A helical minibinder against a Bacteroidota acyltransferase

The starting design was an 86-residue minibinder with three helices, set against a largely helical patch on an acyltransferase from Bacteroidota. All structures and effects described here were computed, and none was confirmed by experiment.

Target sequence: MIINKAIHYYSSYNINDFIRKCIFKLLQLKSTYTTRFFKKIYYFKNSHIILGRNVRTEGFTPHIQVGNKTNIYDNCIFVISSHNAKLSIGVHCVLSYGVLVACHEEISIGDNVLIGEYSSIRDTTHNYSDLSVPMMFSGDSSKKISIHSDVWIGRGCIILPGTTIQKGAVIGANSVVSGNIESYGIYAGSPARLIKKRSEQK

Starting binder: MSKFEKKILEEIDKIYRELEQLFEDIDNGKLSKKEAEKKLEDLVDRAFKLNDEAFYASDEENKEFDKKFYKALFLLMVIVYMIDKM

The binder's first helix lay against target Ile2, Lys5, Ala6 and Tyr9. Its second ran from target Leu26 past Tyr33 and Phe37 to the loops bearing His48 and Lys69. Its third covered a hydrophobic stretch including target Phe18, Ile19 and Cys22.

1. The first mutant combined D27I and N51L. Binder Asp27 had hydrogen-bonded to target Tyr9, and binder Asn51 had rested against target Phe37. The pair came out far behind the starting design in the prediction. No reliable pose emerged, so the new contacts could not be read. Losing the bond to the tyrosine may have mattered, but neither swap was tested alone.

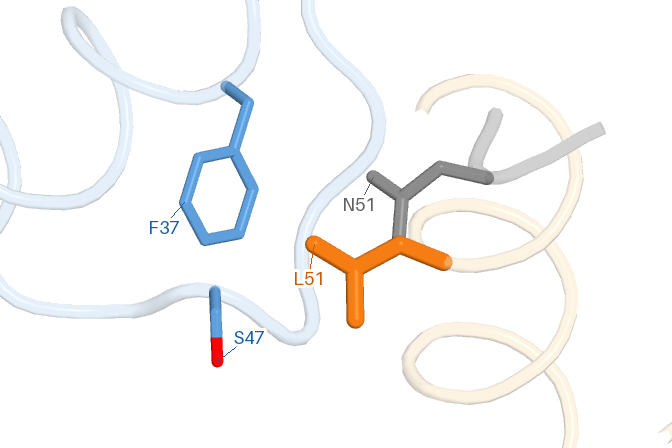
N51L beside target Phe37 and Ser47, with the old side chain in gray, the new one in orange and target residues in blue. Each close-up shows one of several predicted models, with close polar atoms joined by dashes; the text goes by what most predictions agree on, which may be fewer bonds.

2. D45E lengthened an acidic side chain on the second helix that had hydrogen-bonded to target Ser31. The swap was expected to enhance affinity, and this mutant became the current lead. Glu45 kept the bond and also lay against target Tyr33. Its extra methylene probably let one side chain serve both a polar and an aromatic neighbor.

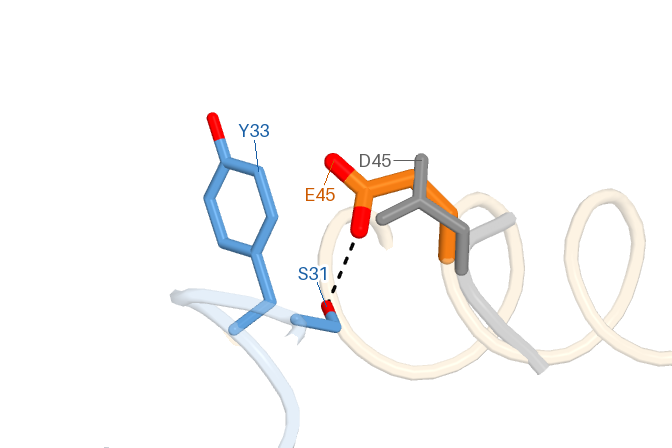
D45E with target Ser31 and Tyr33.

3. Y81H changed a third-helix ring that had sat among target Tyr9, Tyr13 and Phe18. It came out ahead in the prediction and was carried forward. His81 retained those neighbors and added a hydrogen bond to the backbone of target Tyr9. The smaller ring apparently placed a polar nitrogen within reach of the main chain while preserving the aromatic packing.

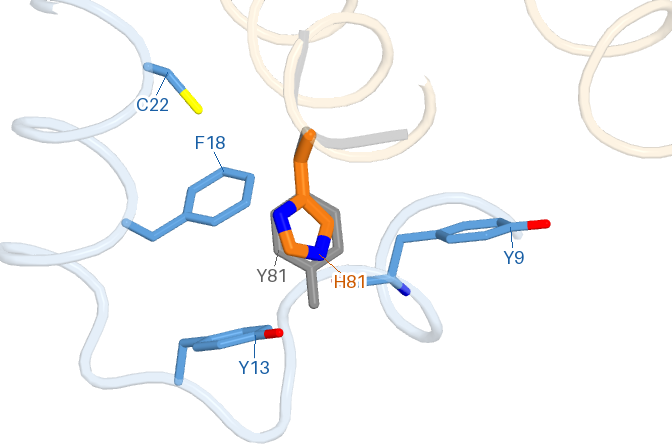
Y81H among target Tyr9, Tyr13, Phe18 and Cys22.

4. Next came E37F with F55T. Binder Glu37 had no lasting partner, while binder Phe55 had touched target His48, Ile49, Ile50 and Lys69. Together the swaps were predicted to be beneficial, and both joined the current lead. The binder's new Phe37 met target Leu29, and Thr55 kept most of the old contacts, including a backbone hydrogen bond to target Lys69. Nearby, binder Asp59 engaged target Asn68 and Lys69. Either added hydrophobic cover or a better fit against the loops could explain the gain.

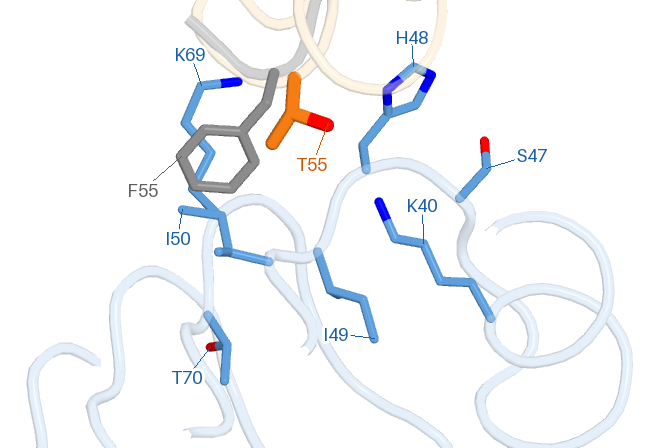
F55T with target Lys40, Ser47, His48, Ile49, Ile50, Lys69 and Thr70.

5. E45P was paired with A54T. Binder Glu45 had held target Ser31 and Tyr33, whereas binder Ala54 had made no consistent contact. This mutant was expected to reduce affinity sharply and was dropped. Pro45 only grazed the former partners, and although Thr54 hydrogen-bonded to target His48, binder Thr55 lost its backbone bond to target Lys69. Proline has no side-chain hydrogen-bonding group and tends to distort helices, making it the likelier, though unproven, cause.

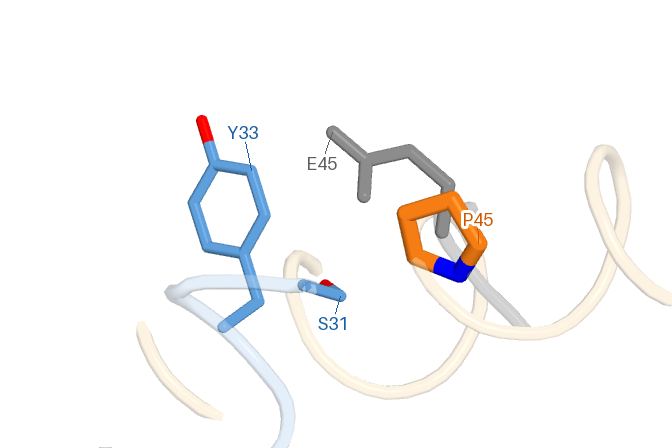
E45P with target Ser31 and Tyr33.

6. D59A removed the binder carboxylate that had hydrogen-bonded to target Asn68 and formed a salt bridge with target Lys69. The prediction was essentially neutral, and the current lead kept Asp59. Ala59 hardly reached the target, while the backbone bond to target Lys69 passed from binder Ala57 to Ser58. Polar contacts at this edge may have been worth little because water competes for them.

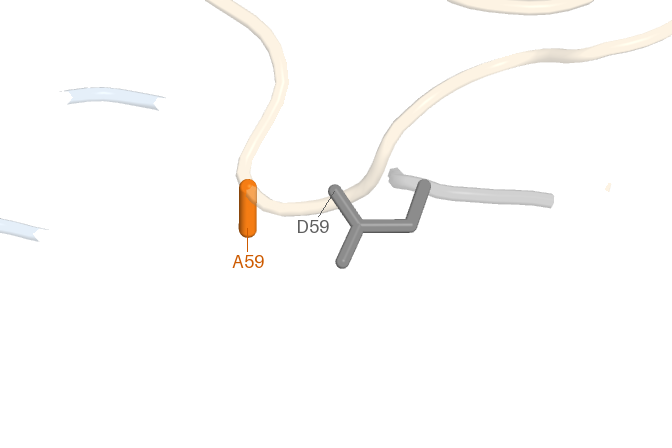
D59A, with the old binder laid onto the new pose and no target residue close enough to be drawn.

7. F48Y and L76T each added a hydroxyl. Binder Phe48 had nestled among target Tyr33, Thr34, Phe37 and Phe38, and binder Leu76 had leaned on target Leu26. The combination was predicted to be strongly deleterious and was set aside. Thr76 still touched target Leu26, but Tyr48 no longer reached target Phe38, and binder Asp52 lost its salt bridge to target Arg36. Polar groups may have suited these greasy sites poorly, though the cost could not be divided between them.

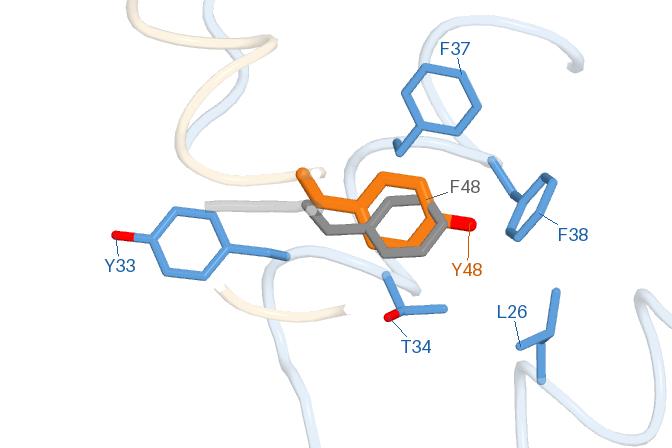
F48Y with target Leu26, Tyr33, Thr34, Phe37 and Phe38.

8. F48T shrank the same binder ring, while L73Y enlarged a binder leucine that had only brushed target Leu26 and Phe37. In the prediction this mutant fell far behind the current lead. Thr48 lost target Thr34 and Phe38, while Tyr73 reached target Phe37, Phe38 and Ile41. Binder Val44 and Glu45 also lost contacts. A ring supplied from the third helix apparently could not stand in for Phe48, although Tyr73 may have been disruptive itself.

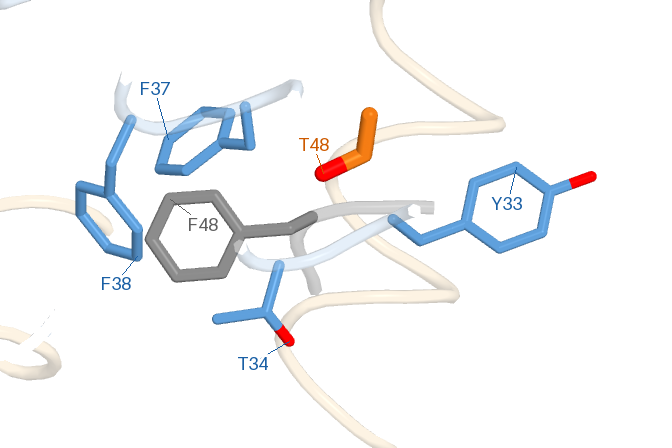
F48T with target Tyr33, Thr34, Phe37 and Phe38.

9. L73K on its own put a charge at that lightly engaged position near target Leu26 and Phe37. It was expected to hurt, so the leucine stayed. Lys73 lay against target Phe37, but binder Tyr70 lost that residue and binder Leu76 lost target Leu26. A charged group in hydrophobic surroundings plausibly unsettled the neighboring packing.

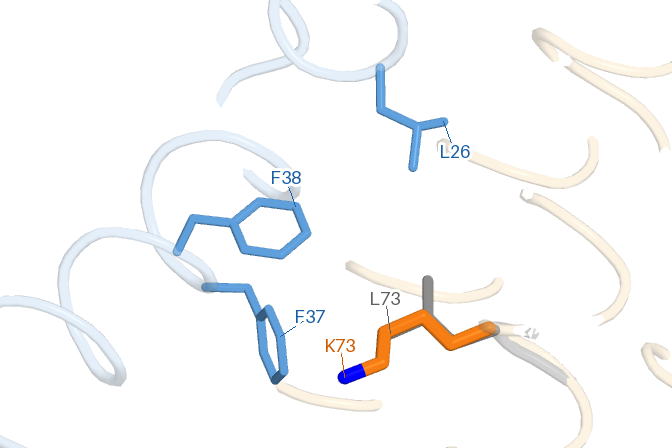
L73K with target Leu26, Phe37 and Phe38.

10. N51H and D52E altered adjacent binder residues. Asn51 had touched target Phe37, and Asp52 had touched target Tyr33 while forming salt bridges with target Arg36 and Lys40. The prediction put this mutant ahead, making it the current lead. His51 extended its contacts to target Ser47, and Glu52 kept target Tyr33 and Arg36 but let go of Lys40. Longer reach may have improved the fit, though neither swap could be credited separately.

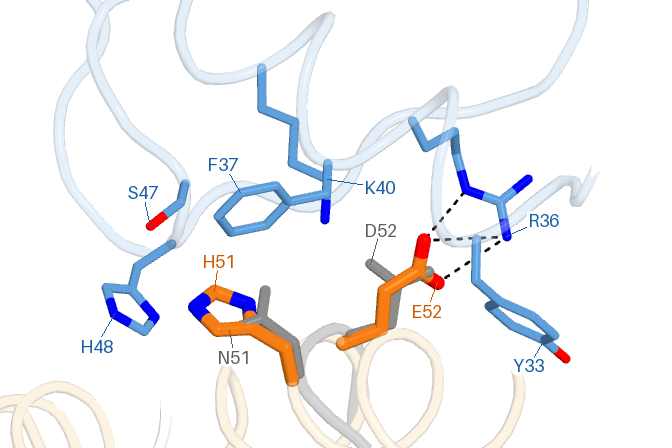
D52E and N51H with target Tyr33, Arg36, Phe37, Lys40, Ser47 and His48.

11. V80W replaced a small binder side chain that had sat against target Lys25 and Leu26. A large loss of affinity was predicted, and the swap was discarded. Trp80 kept both partners and added target Leu29, yet far away binder Asp59 and Asn62 came off target Asn68 and His48. The bulky indole may have levered the third helix out of position.

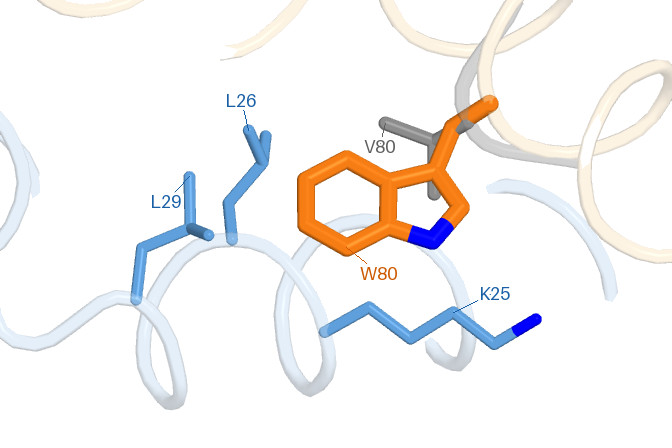
V80W with target Lys25, Leu26 and Leu29.

12. L73M came with M82Y. Binder Leu73 had been at the fringe of target Leu26 and Phe37, and binder Met82 had rested on target Tyr9. The pair was predicted to be deleterious and was not kept. Met73 contacted target Phe37, but Tyr82 scarcely met target Tyr9. On the first helix, binder Phe23 lost target Ala6 and Tyr9, and binder Glu24 lost its salt bridge to target Lys5. Crowding by Tyr82 was one possible explanation, but Met73 could also have contributed.

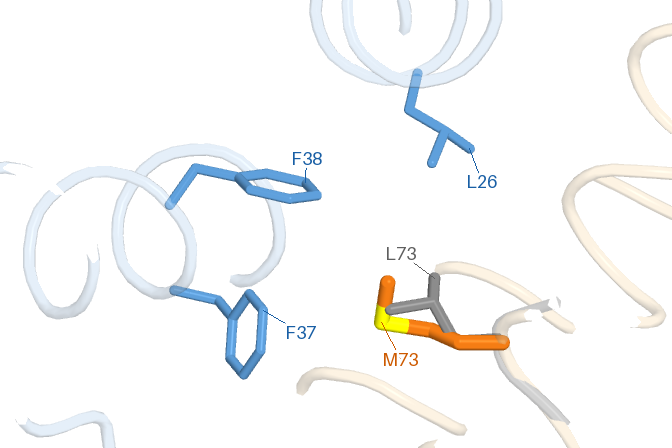
L73M with target Leu26, Phe37 and Phe38.

13. N62I made a polar binder residue beside target His48 hydrophobic. This was expected to help, and it entered the current lead. Ile62 kept the same partner, while binder His51 gained hydrogen bonds to target Ser47 and His48. The branched side chain may have steadied the target's histidine ring for those bonds.

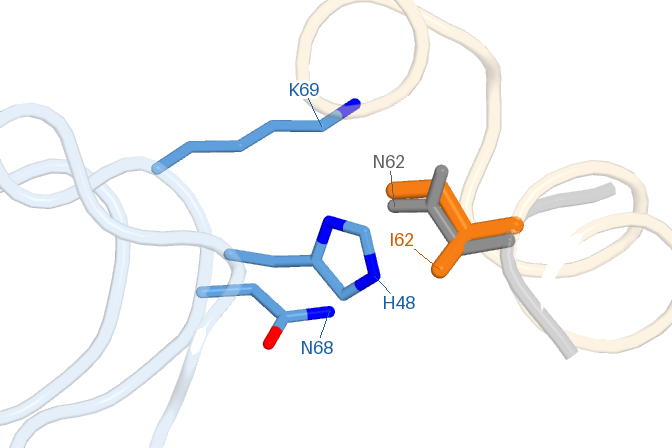
N62I with target His48, Asn68 and Lys69.

14. M77S shortened a binder side chain that had spanned target Ile19, Cys22 and Ile23. The mutant came out behind in the prediction, and the methionine remained. Ser77 reached only target Cys22, and binder Leu73 and Phe74 also lost contacts. A small polar residue probably left this hydrophobic surface underfilled.

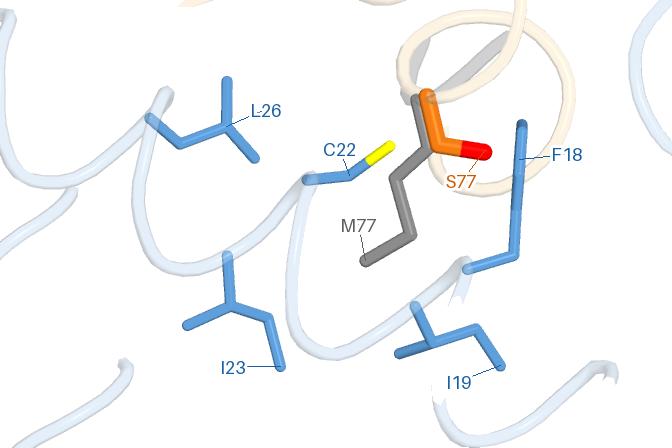
M77S with target Phe18, Ile19, Cys22, Ile23 and Leu26.

15. H51N restored the original residue where binder His51 had touched target Phe37 and hydrogen-bonded to target Ser47 and His48. Predicted affinity was about unchanged, so the current lead stood. Asn51 kept target Phe37 and the bond to target Ser47 but lost His48. The histidine's extra contacts therefore seemed dispensable once binder Glu52 and Ile62 were present.

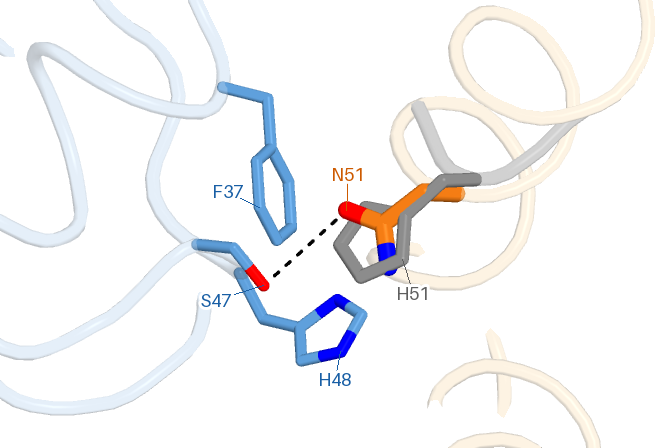
H51N with target Phe37, Ser47 and His48.

The best design overall was mutant 13, carrying E37F, D45E, N51H, D52E, F55T, N62I and Y81H. It came out far ahead of the start in the prediction, with a confidently modelled interface.

Final binder: MSKFEKKILEEIDKIYRELEQLFEDIDNGKLSKKEAFKKLEDLVERAFKLHEEATYASDEEIKEFDKKFYKALFLLMVIVHMIDKM

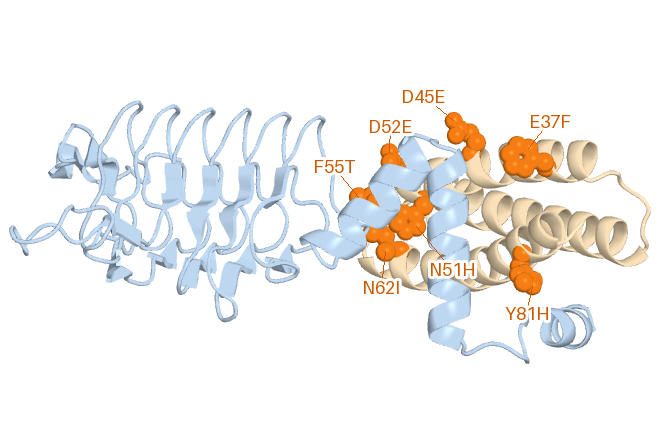
The final complex, with the target in pale blue, the binder in pale orange and side chains that differ from the start as orange spheres.

Overall, the predictions favored a closely fitted hydrophobic center. That meant binder Met77 over target Ile19, Cys22 and Ile23, a compact Val80 against target Lys25 and Leu26, and an uncharged Leu73. It probably also meant Phe48 by target Phe37 and Phe38, although that binder position changed only in pairs.

Around this center, they favored binder Glu45 reaching target Ser31 and Tyr33, binder His81 bonding to the backbone of target Tyr9, and a nonpolar binder Ile62 beside target His48. Binder Phe37 and Thr55 were supported only jointly, as were His51 and Glu52, while position 51 also accepted asparagine and position 59 did not need its charge.

The predictions disfavored charge at binder position 73, a small polar residue at 77 and great bulk at 80. On the weaker evidence of paired swaps, they also argued against proline at 45, hydroxyl groups at 48 and 76, tyrosine at 82, and making 27 and 51 hydrophobic together.